The target is a nuclear transport factor 2 (NTF2) family protein from the bacterium Hoeflea, and the sequence shown may be just one domain of it. Many proteins of this family fold into a curved sheet with helices packed against it.
Target sequence: MLDRWYTALFDVNRVAIADLLADDAVITLEDLGVTQTKAEFIEALDEWEEAVENANLAWQLEAGTESDATRASVLVCYQFPDNETMIREVFGFHDSKIVSSVQTAVGDSCENF

The site combines both kinds of structure. Strands supply Leu29, Val34, Gln36, Tyr78, Phe80, Asn83, Glu84, Thr85, Ile87, Ala105, Val106 and Gly107. Helices add Glu30, Asp31, Leu32, Glu40, Ala44, Glu47, Trp48 and Ala51, and Asp108 sits in a loop. It is a greasy surface with acidic residues scattered through it, and no basic residue is among those listed.

The binder is a nanobody, a single antibody domain that makes contact mostly through three loops, CDR1, CDR2 and CDR3. Its residues are numbered sequentially along the chain, not by an antibody scheme.
Starting nanobody: QVQLVETGGGLVQAGGSLRLSCVASGGSESVASMGWFRQAPGKERDFVAGILKFANRMYYQDSVKGRFTISRDNAKNTVYLQMNSLKPEDTAVYYCKAVVFGRSSSESTYYVWGRGTLVTVSS

Here is the predicted structure of the unmutated complex.
Amino acid sequence: MLDRWYTALFDVNRVAIADLLADDAVITLEDLGVTQTKAEFIEALDEWEEAVENANLAWQLEAGTESDATRASVLVCYQFPDNETMIREVFGFHDSKIVSSVQTAVGDSCENF
Amino acid sequence: QVQLVETGGGLVQAGGSLRLSCVASGGSESVASMGWFRQAPGKERDFVAGILKFANRMYYQDSVKGRFTISRDNAKNTVYLQMNSLKPEDTAVYYCKAVVFGRSSSESTYYVWGRGTLVTVSS
């Protein structure tokens, strides 16, 4: 699921993104206390598409955490032309769909990724 | 060590405009994101608008979409909030928040709040 999700996100594959998200999914940017519904997340993909055009991303399971069919904790590094940002993304899953994602900024470098 | 100073608040008539500024200074750390929050009398502090350094992503509370615009000057570590078509319901103390990366891998990301700037919108 995670590989399919980040592949779809990088490719801006709206059909795959919509298929992976539960209808009641909630995406949270924890640092600002912002929540997005599935519809709001999909609407924001226009801006994401422009941002990702000259970027790379990589991901790995966060060391020392457990993941299963209901939960995963992931470290994602976004590499843009003039900055890098490492994000912790904690997923909740139900019926092979994402029901929640909580994102927190954790670093400004991917060197130790 | 990062400190935030808000400016630009004041009294304005309904339908008017104000531009708030928030300057981050006093540290060498990178700022991951900045945002504006507001607290009306007797209410909790609520999110208004935010901007992420990466991905150039902006977020708005529904009640301010189309009226408020957040922007950032990365060279100056400054965030602006252009507030147009102001309503009496927008009256609040406006606070800036910054999300700041720690200086090393052993230091956690931390949050900083400004002191706030009062916006009063008269009917």

In the starting model, CDR2 covered the greasy patch: Phe54 lay against the target's Tyr78, Phe80, Thr85 and Ile87, Ala55 against Trp48, and Tyr59 against Leu29, Val34 and Gln36. CDR3 worked the other side, where Lys97 and Tyr111 hydrogen-bonded to Asp31, Thr109 to the backbone of Ala105, and Phe101 packed along Ala105 to Asp108. Ser30 in CDR1 hydrogen-bonded to Asp108. All of this comes from calculation, the structures and the binding outcomes alike; nothing here was measured in a laboratory. Each variant below was compared with the template, meaning the best design up to that point.

The first variant carried two mutations, S30Y in CDR1 and Y111H in CDR3, and was predicted to be strongly harmful. In the template, Ser30 bonded to the target's Asp108, and Tyr111 both bonded to and packed against Asp31. The variant could not be placed on the target with confidence, so its new contacts are unknown and the two mutations cannot be told apart. The template stayed as it was.

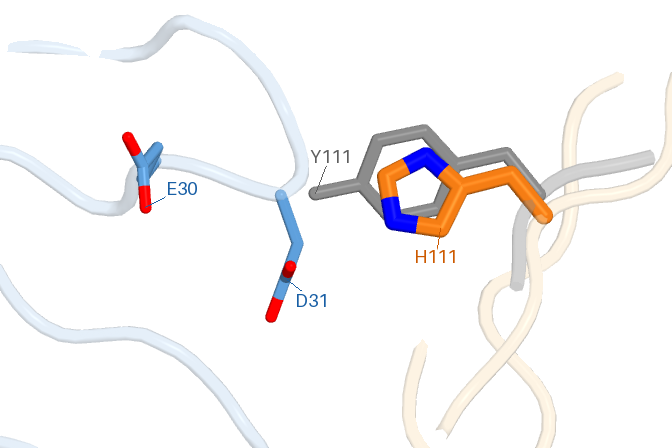
Y111H in close-up, with the old side chain in gray, the new one in orange and the target's Glu30 and Asp31 in blue. These views use one predicted model apiece and draw its polar contacts as dashes; some don't hold up in repeat predictions, and the text doesn't count them.

Next came a single mutation in CDR1, A32I, which scored far below the template. Ala32 had only grazed the target's Ala105. Isoleucine is bulkier and greasier, which sounds suitable beside alanine, yet no reliable pose emerged, and the contacts do not explain why. The template was kept.

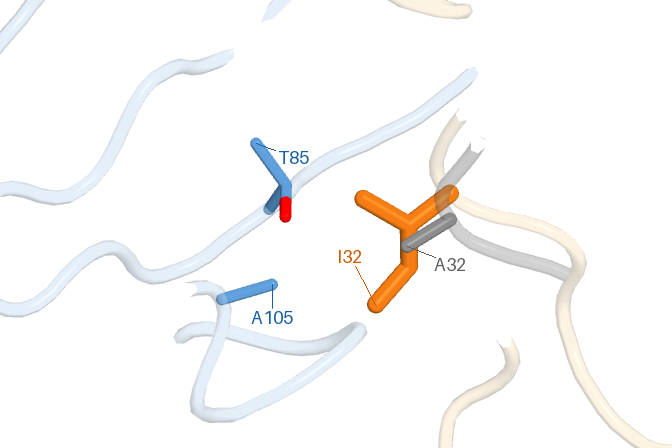
A32I in close-up, near the target's Thr85 and Ala105.

A32L and F54V were then made together, and the pair came out ahead in the prediction. Leu32 of the binder made light contact with the target's Ala105, Gly107 and Asp108, while Val54 kept all four of Phe54's neighbors despite being smaller. Nearby, the binder's Leu52 now packed on the target's Leu32. A plausible reading is that valine was greasy enough for this pocket without the bulk of phenylalanine, but the two mutations were not separated. Both were carried into the new template.

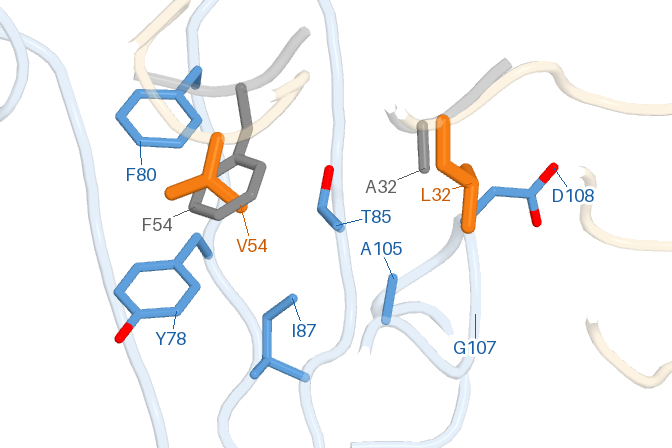
A32L and F54V in close-up, with the target's Tyr78, Phe80, Thr85, Ile87, Ala105, Gly107 and Asp108.

The next variant had one mutation, L52Y in CDR2, and it scored below the template by a clear margin. Leu52 had packed on the target's Leu29 and Leu32. Tyr52 kept both contacts and added a hydrogen bond to Gln103, so the contact list alone would have suggested a gain. Perhaps the larger, more polar ring fitted this greasy spot less well. Leu52 remained.

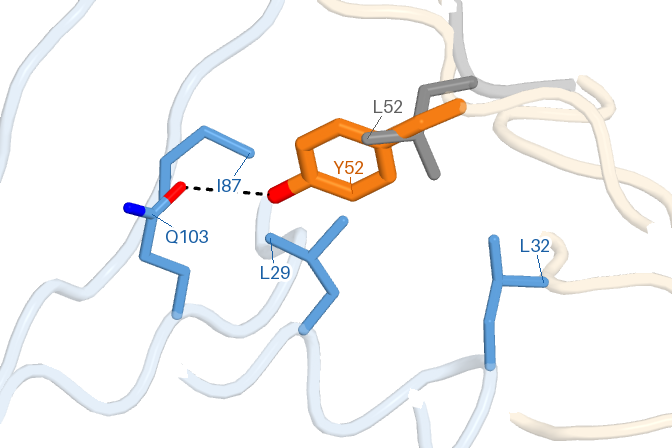
L52Y in close-up, with the target's Leu29, Leu32, Ile87 and Gln103.

R57M, also alone and also in CDR2, was predicted to be very helpful. Arg57 had touched the target's Gln36 and Ala44 only lightly. Met57 packed on Ala44, Glu47 and Trp48, and the neighboring Met58 gained a hydrogen bond from its backbone to Glu47. The likely reason is that an uncharged, greasy side chain suits alanine and tryptophan better than a charged one. Met57 joined the template.

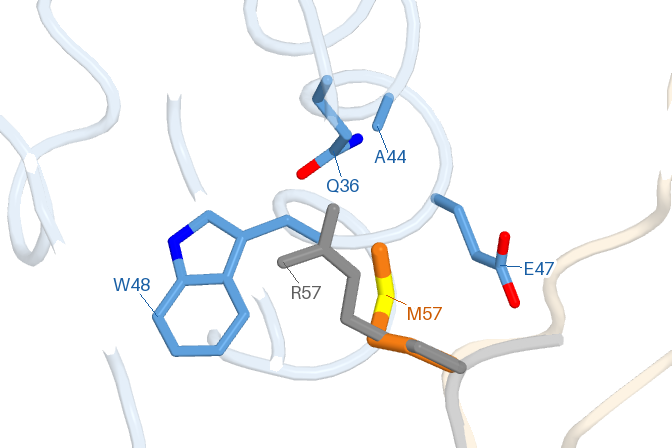
R57M in close-up, with the target's Gln36, Ala44, Glu47 and Trp48.

L52Q in CDR2 and V99L in CDR3 were paired next, and the result came out far behind in the prediction. Both new side chains kept their direct contacts, Gln52 with the target's Leu32 and Leu99 with Asp31. The losses were elsewhere: Lys97 no longer bonded to the backbone of Asp31, nor Thr109 to that of Ala105, and Phe37 left Leu32. Glutamine is polar where leucine was greasy, which may have contributed, though the pair hides each mutation's share. Neither was kept.

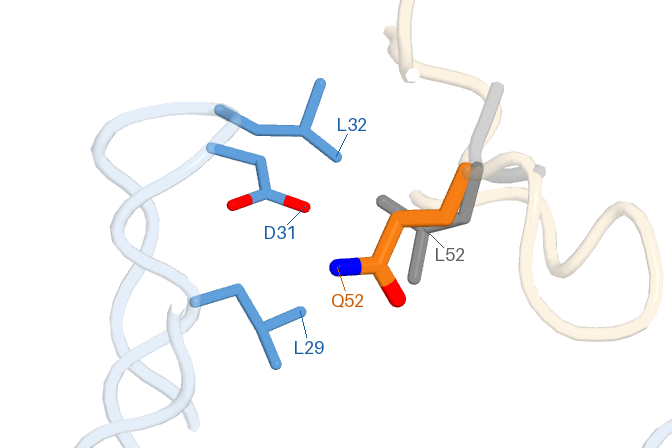
L52Q in close-up, with the target's Leu29, Asp31 and Leu32.

The following variant joined I51V in CDR2 to K97S in CDR3, and it too scored far below the template. Residue 51 brushed the target's Leu32 before and after. Ser97, by contrast, had no steady contact, whereas Lys97 had bonded to the backbone of Asp31. The hydrogen bonds of Thr109 and Tyr111 also disappeared. Swapping a long, positive side chain for a short, neutral one beside an acidic residue is the likelier culprit, but this remains an inference. The template did not change.

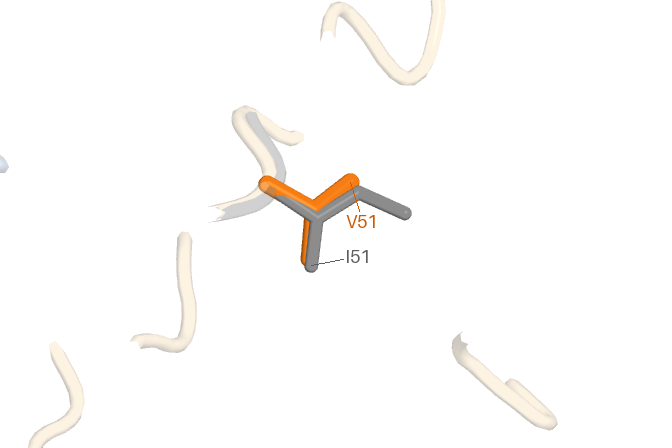
I51V in close-up, where no target residue is near enough to be drawn.

K53R and M58T, both in CDR2, came together and were predicted to be helpful. Lys53 had packed on the target's Asn83; Arg53 kept that contact and added hydrogen bonds to Thr85 and to the backbone of Glu84. Thr58 retained the backbone bond to Glu47 and gained a second through its side chain. Polar side chains could plausibly use these polar neighbors better, though the credit belongs to the pair. Both entered the template.

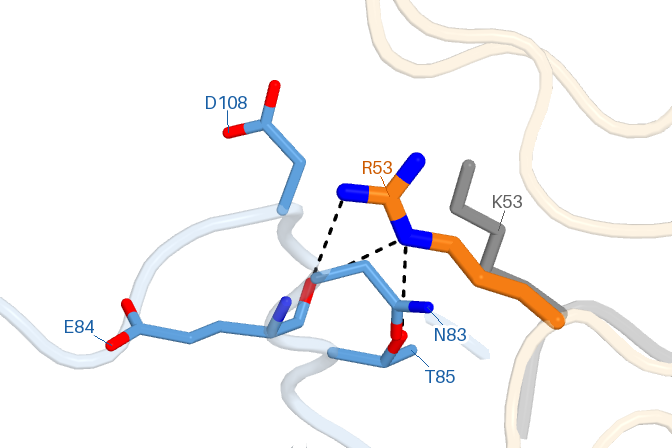
K53R in close-up, with the target's Asn83, Glu84, Thr85 and Asp108.

Then G35L in CDR1 was combined with T58S in CDR2, and the variant came out far behind in the prediction. Gly35 had barely met the target's Leu32, and Thr58 held its two bonds to Glu47. No trustworthy pose was found for the variant. Serine resembles threonine, so the large side chain in place of glycine is the more suspect change, but nothing here isolates it. Both mutations were dropped.

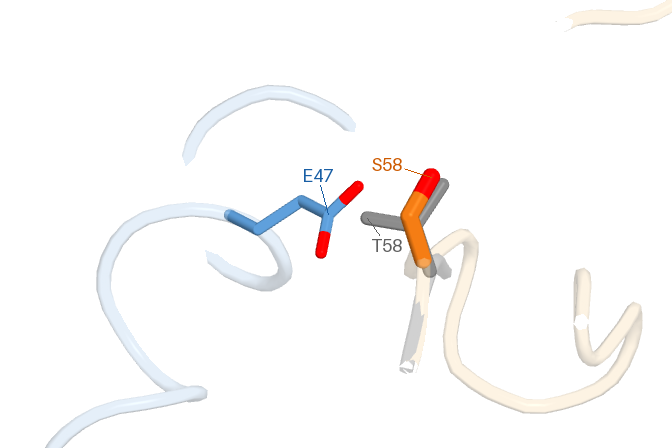
T58S in close-up, with the variant laid onto the earlier design's pose beside the target's Glu47.

L32F in CDR1 and Y59F in CDR2 made up the next variant, which was predicted to be strongly harmful. The binder's Leu32 had packed on Asp108; Phe32 turned to Thr85, Ile87 and Ala105 instead. Phe59 held the same three neighbors as Tyr59, namely the target's Leu29, Val34 and Gln36. More greasy contact did not bring a better prediction, and the contacts do not say why. Leu32 and Tyr59 stayed.

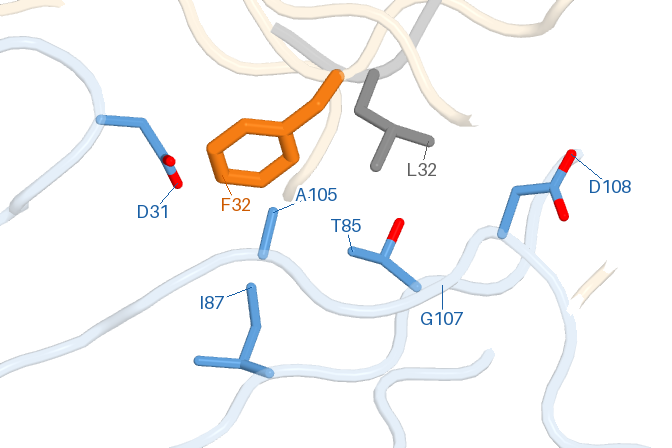
L32F in close-up, with the target's Asp31, Thr85, Ile87, Ala105, Gly107 and Asp108.

Two neighboring CDR2 mutations followed, T58D and Y59N, and together they scored far below the template. Thr58 had bonded to the target's Glu47, and Tyr59 had packed on Leu29, Val34 and Gln36. The variant's pose was too uncertain to read. Still, an aspartate facing a glutamate would be expected to repel it, and asparagine offers little to a greasy patch. The template was retained.

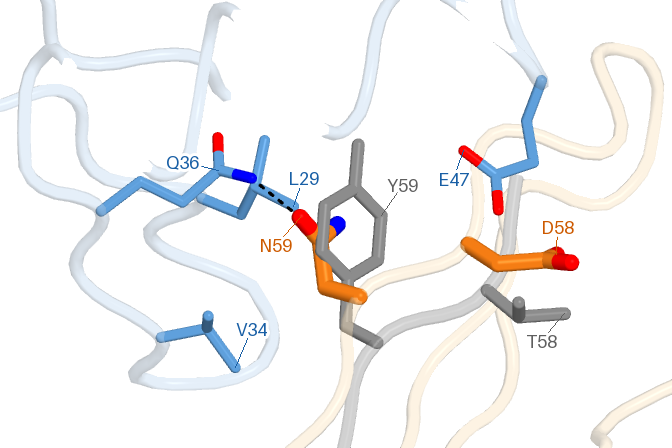
T58D and Y59N in close-up, with the target's Leu29, Val34, Gln36 and Glu47.

S30H in CDR1 and T109E in CDR3 were tried next, and the variant came out behind in the prediction, plainly but not drastically. His30 kept the hydrogen bond to the target's Asp108 but lost the packing. Glu109 lost Thr109's bond to the backbone of Ala105 and put a negative charge close to Asp31. That repulsion is a reasonable suspect, although S30H may have played a part. Ser30 and Thr109 remained.

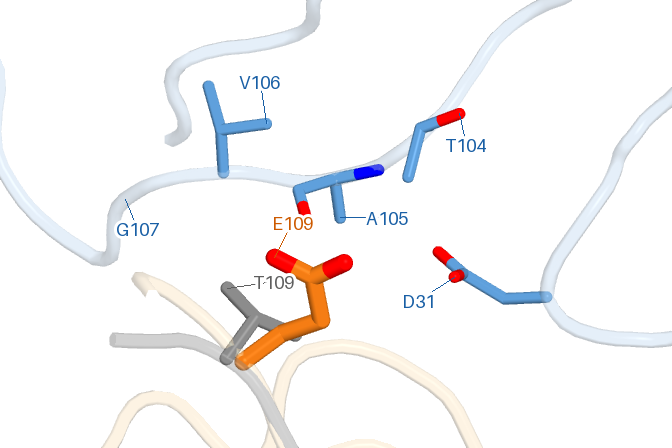
T109E in close-up, with the target's Asp31, Thr104, Ala105, Val106 and Gly107.

R53T in CDR2 was joined by F101P in CDR3, and this pair was predicted to be harmful, again by a moderate margin. Thr53 had no steady contact, so the packing on Asn83 and the bonds to Glu84 and Thr85 were gone. Pro101 still met Gly107 and Asp108 but not Val106. A new salt bridge from the binder's Lys65 to Glu40 did not make up the difference. Threonine is probably too short to replace arginine here. The template was unchanged.

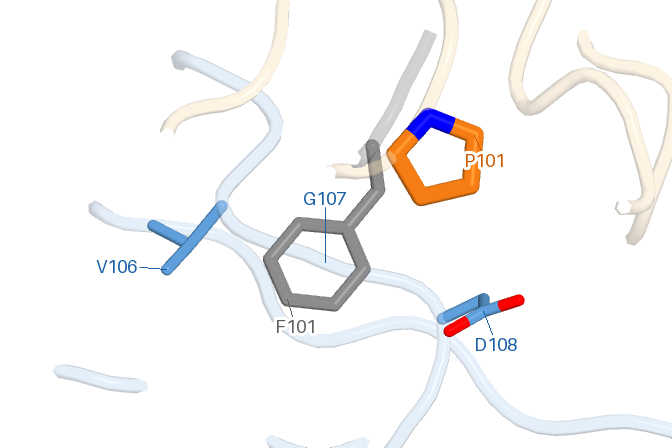
F101P in close-up, with the target's Val106, Gly107 and Asp108.

G50L in CDR2 and V99F in CDR3 formed another pair, and it scored far below the template. Gly50 had only skimmed the target's Leu32, while Val99 packed on Asp31. No dependable pose came out. Both mutations add considerable bulk, which may be the trouble, but which one mattered more is unknown. Neither went forward.

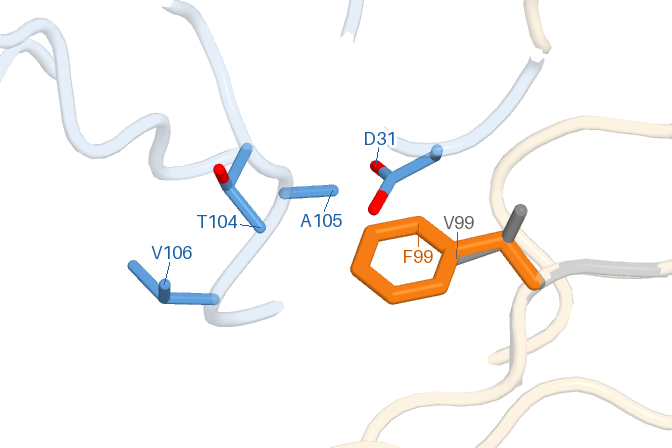
V99F in close-up, with the variant laid onto the earlier design's pose near the target's Asp31, Thr104, Ala105 and Val106.

R103N, a lone mutation in CDR3, was predicted to be harmless, level with the template. Yet Arg103 had formed a salt bridge with the target's Asp108, and Asn103 made no steady contact at all. Perhaps this charged pair, however appealing on paper, added little to the predicted binding. With no gain, Arg103 stayed.

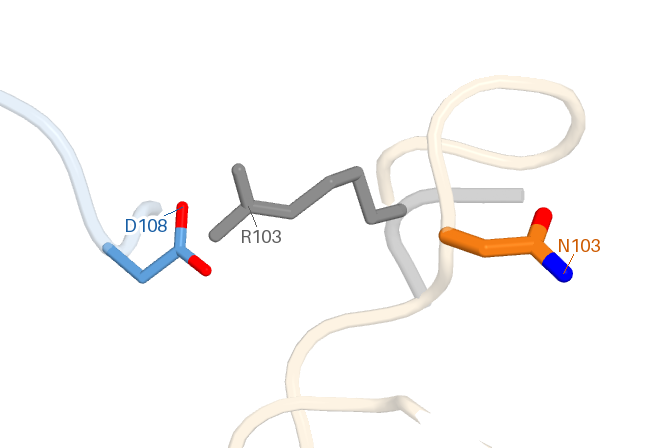
R103N in close-up, with the target's Asp108.

T58K in CDR2 and F101Y in CDR3 also left the prediction about where it was. Lys58 exchanged the side-chain hydrogen bond to the target's Glu47 for a salt bridge, and the backbone bond survived. Tyr101 packed on Val106, Gly107 and Asp108 just as Phe101 had. Both swaps preserve the character of the contact, which fits the result. The template was kept.

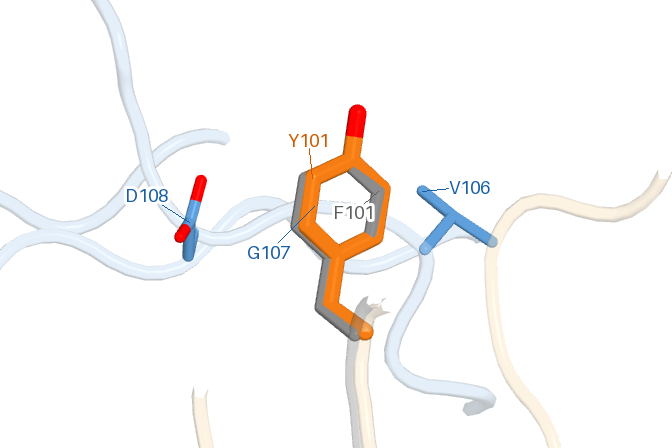
F101Y in close-up, with the target's Val106, Gly107 and Asp108.

F101R and T109M, both in CDR3, came out far behind in the prediction. Arg101 gained a salt bridge with the target's Asp108 and a hydrogen bond to the backbone of Val106, but gave up the aromatic packing. Met109 packed on Ala105 and Val106, and Thr109's bond to the backbone of Ala105 was lost. Methionine's side chain cannot replace that hydrogen bond, a likely part of the cost. Both mutations were discarded.

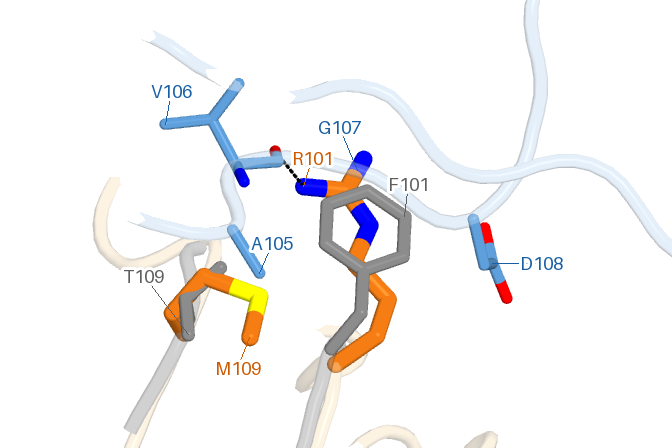
F101R and T109M in close-up, with the target's Ala105, Val106, Gly107 and Asp108.

T109Y and Y111N, again both in CDR3, were predicted to be strongly harmful. Tyr109 packed on the target's Thr104 instead of bonding to Ala105, and Asn111 had no steady contact where Tyr111 had bonded to and packed on Asp31. Around them, Phe37 left the target's Leu32 and Tyr59 left Val34. Asparagine may simply be too small to stand in for tyrosine. The template held.

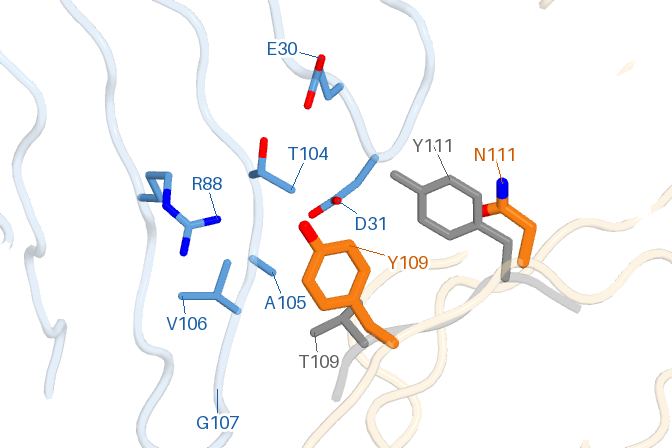
T109Y and Y111N in close-up, with the target's Glu30, Asp31, Arg88, Thr104, Ala105, Val106 and Gly107.

The best design was therefore the one that had taken on A32L, F54V, R57M, K53R and M58T. It scored far above the starting nanobody, and its predicted pose was a confident one.
Final nanobody: QVQLVETGGGLVQAGGSLRLSCVASGGSESVLSMGWFRQAPGKERDFVAGILRVANMTYYQDSVKGRFTISRDNAKNTVYLQMNSLKPEDTAVYYCKAVVFGRSSSESTYYVWGRGTLVTVSS

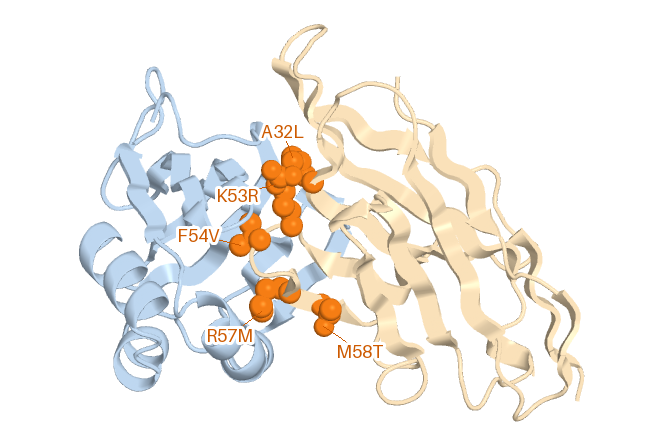
The whole final complex, with the target in pale blue, the binder in pale orange and the side chains that differ from the start as orange spheres.

Taken together, the predictions favor a binder that treats this target as a greasy patch with an acidic rim. The clearest lesson is at position 57, where methionine alone brought a large gain against Ala44, Glu47 and Trp48. Position 52 favored leucine: tyrosine alone was worse, and glutamine failed in a pair. At 54, compact valine served well against Tyr78, Phe80, Thr85 and Ile87, though it arrived with A32L. Leucine was also the best side chain seen at 32, where isoleucine alone did badly and phenylalanine did badly in company.

Around the rim, the predictions favor side chains that can hydrogen-bond or carry a positive charge. Arginine at 53 reached Glu84 and Thr85, and threonine at 58 bonded to Glu47, with lysine there apparently just as acceptable. In CDR3, Lys97, Thr109 and Tyr111 look worth keeping for their bonds at Asp31 and Ala105, since every variant that changed one of them did worse, always alongside another mutation. Position 101 seemed to want an aromatic ring: tyrosine was tolerated, while proline and arginine appeared only in losing pairs.

What to avoid follows from the same evidence, with the same doubts. Negative charges facing Glu47 or Asp31 are poor bets, and so is bulk in place of Gly35 or Gly50. An extra contact is no guarantee either: Tyr52 gained a hydrogen bond and scored lower, while Asn103 lost a salt bridge at no predicted cost.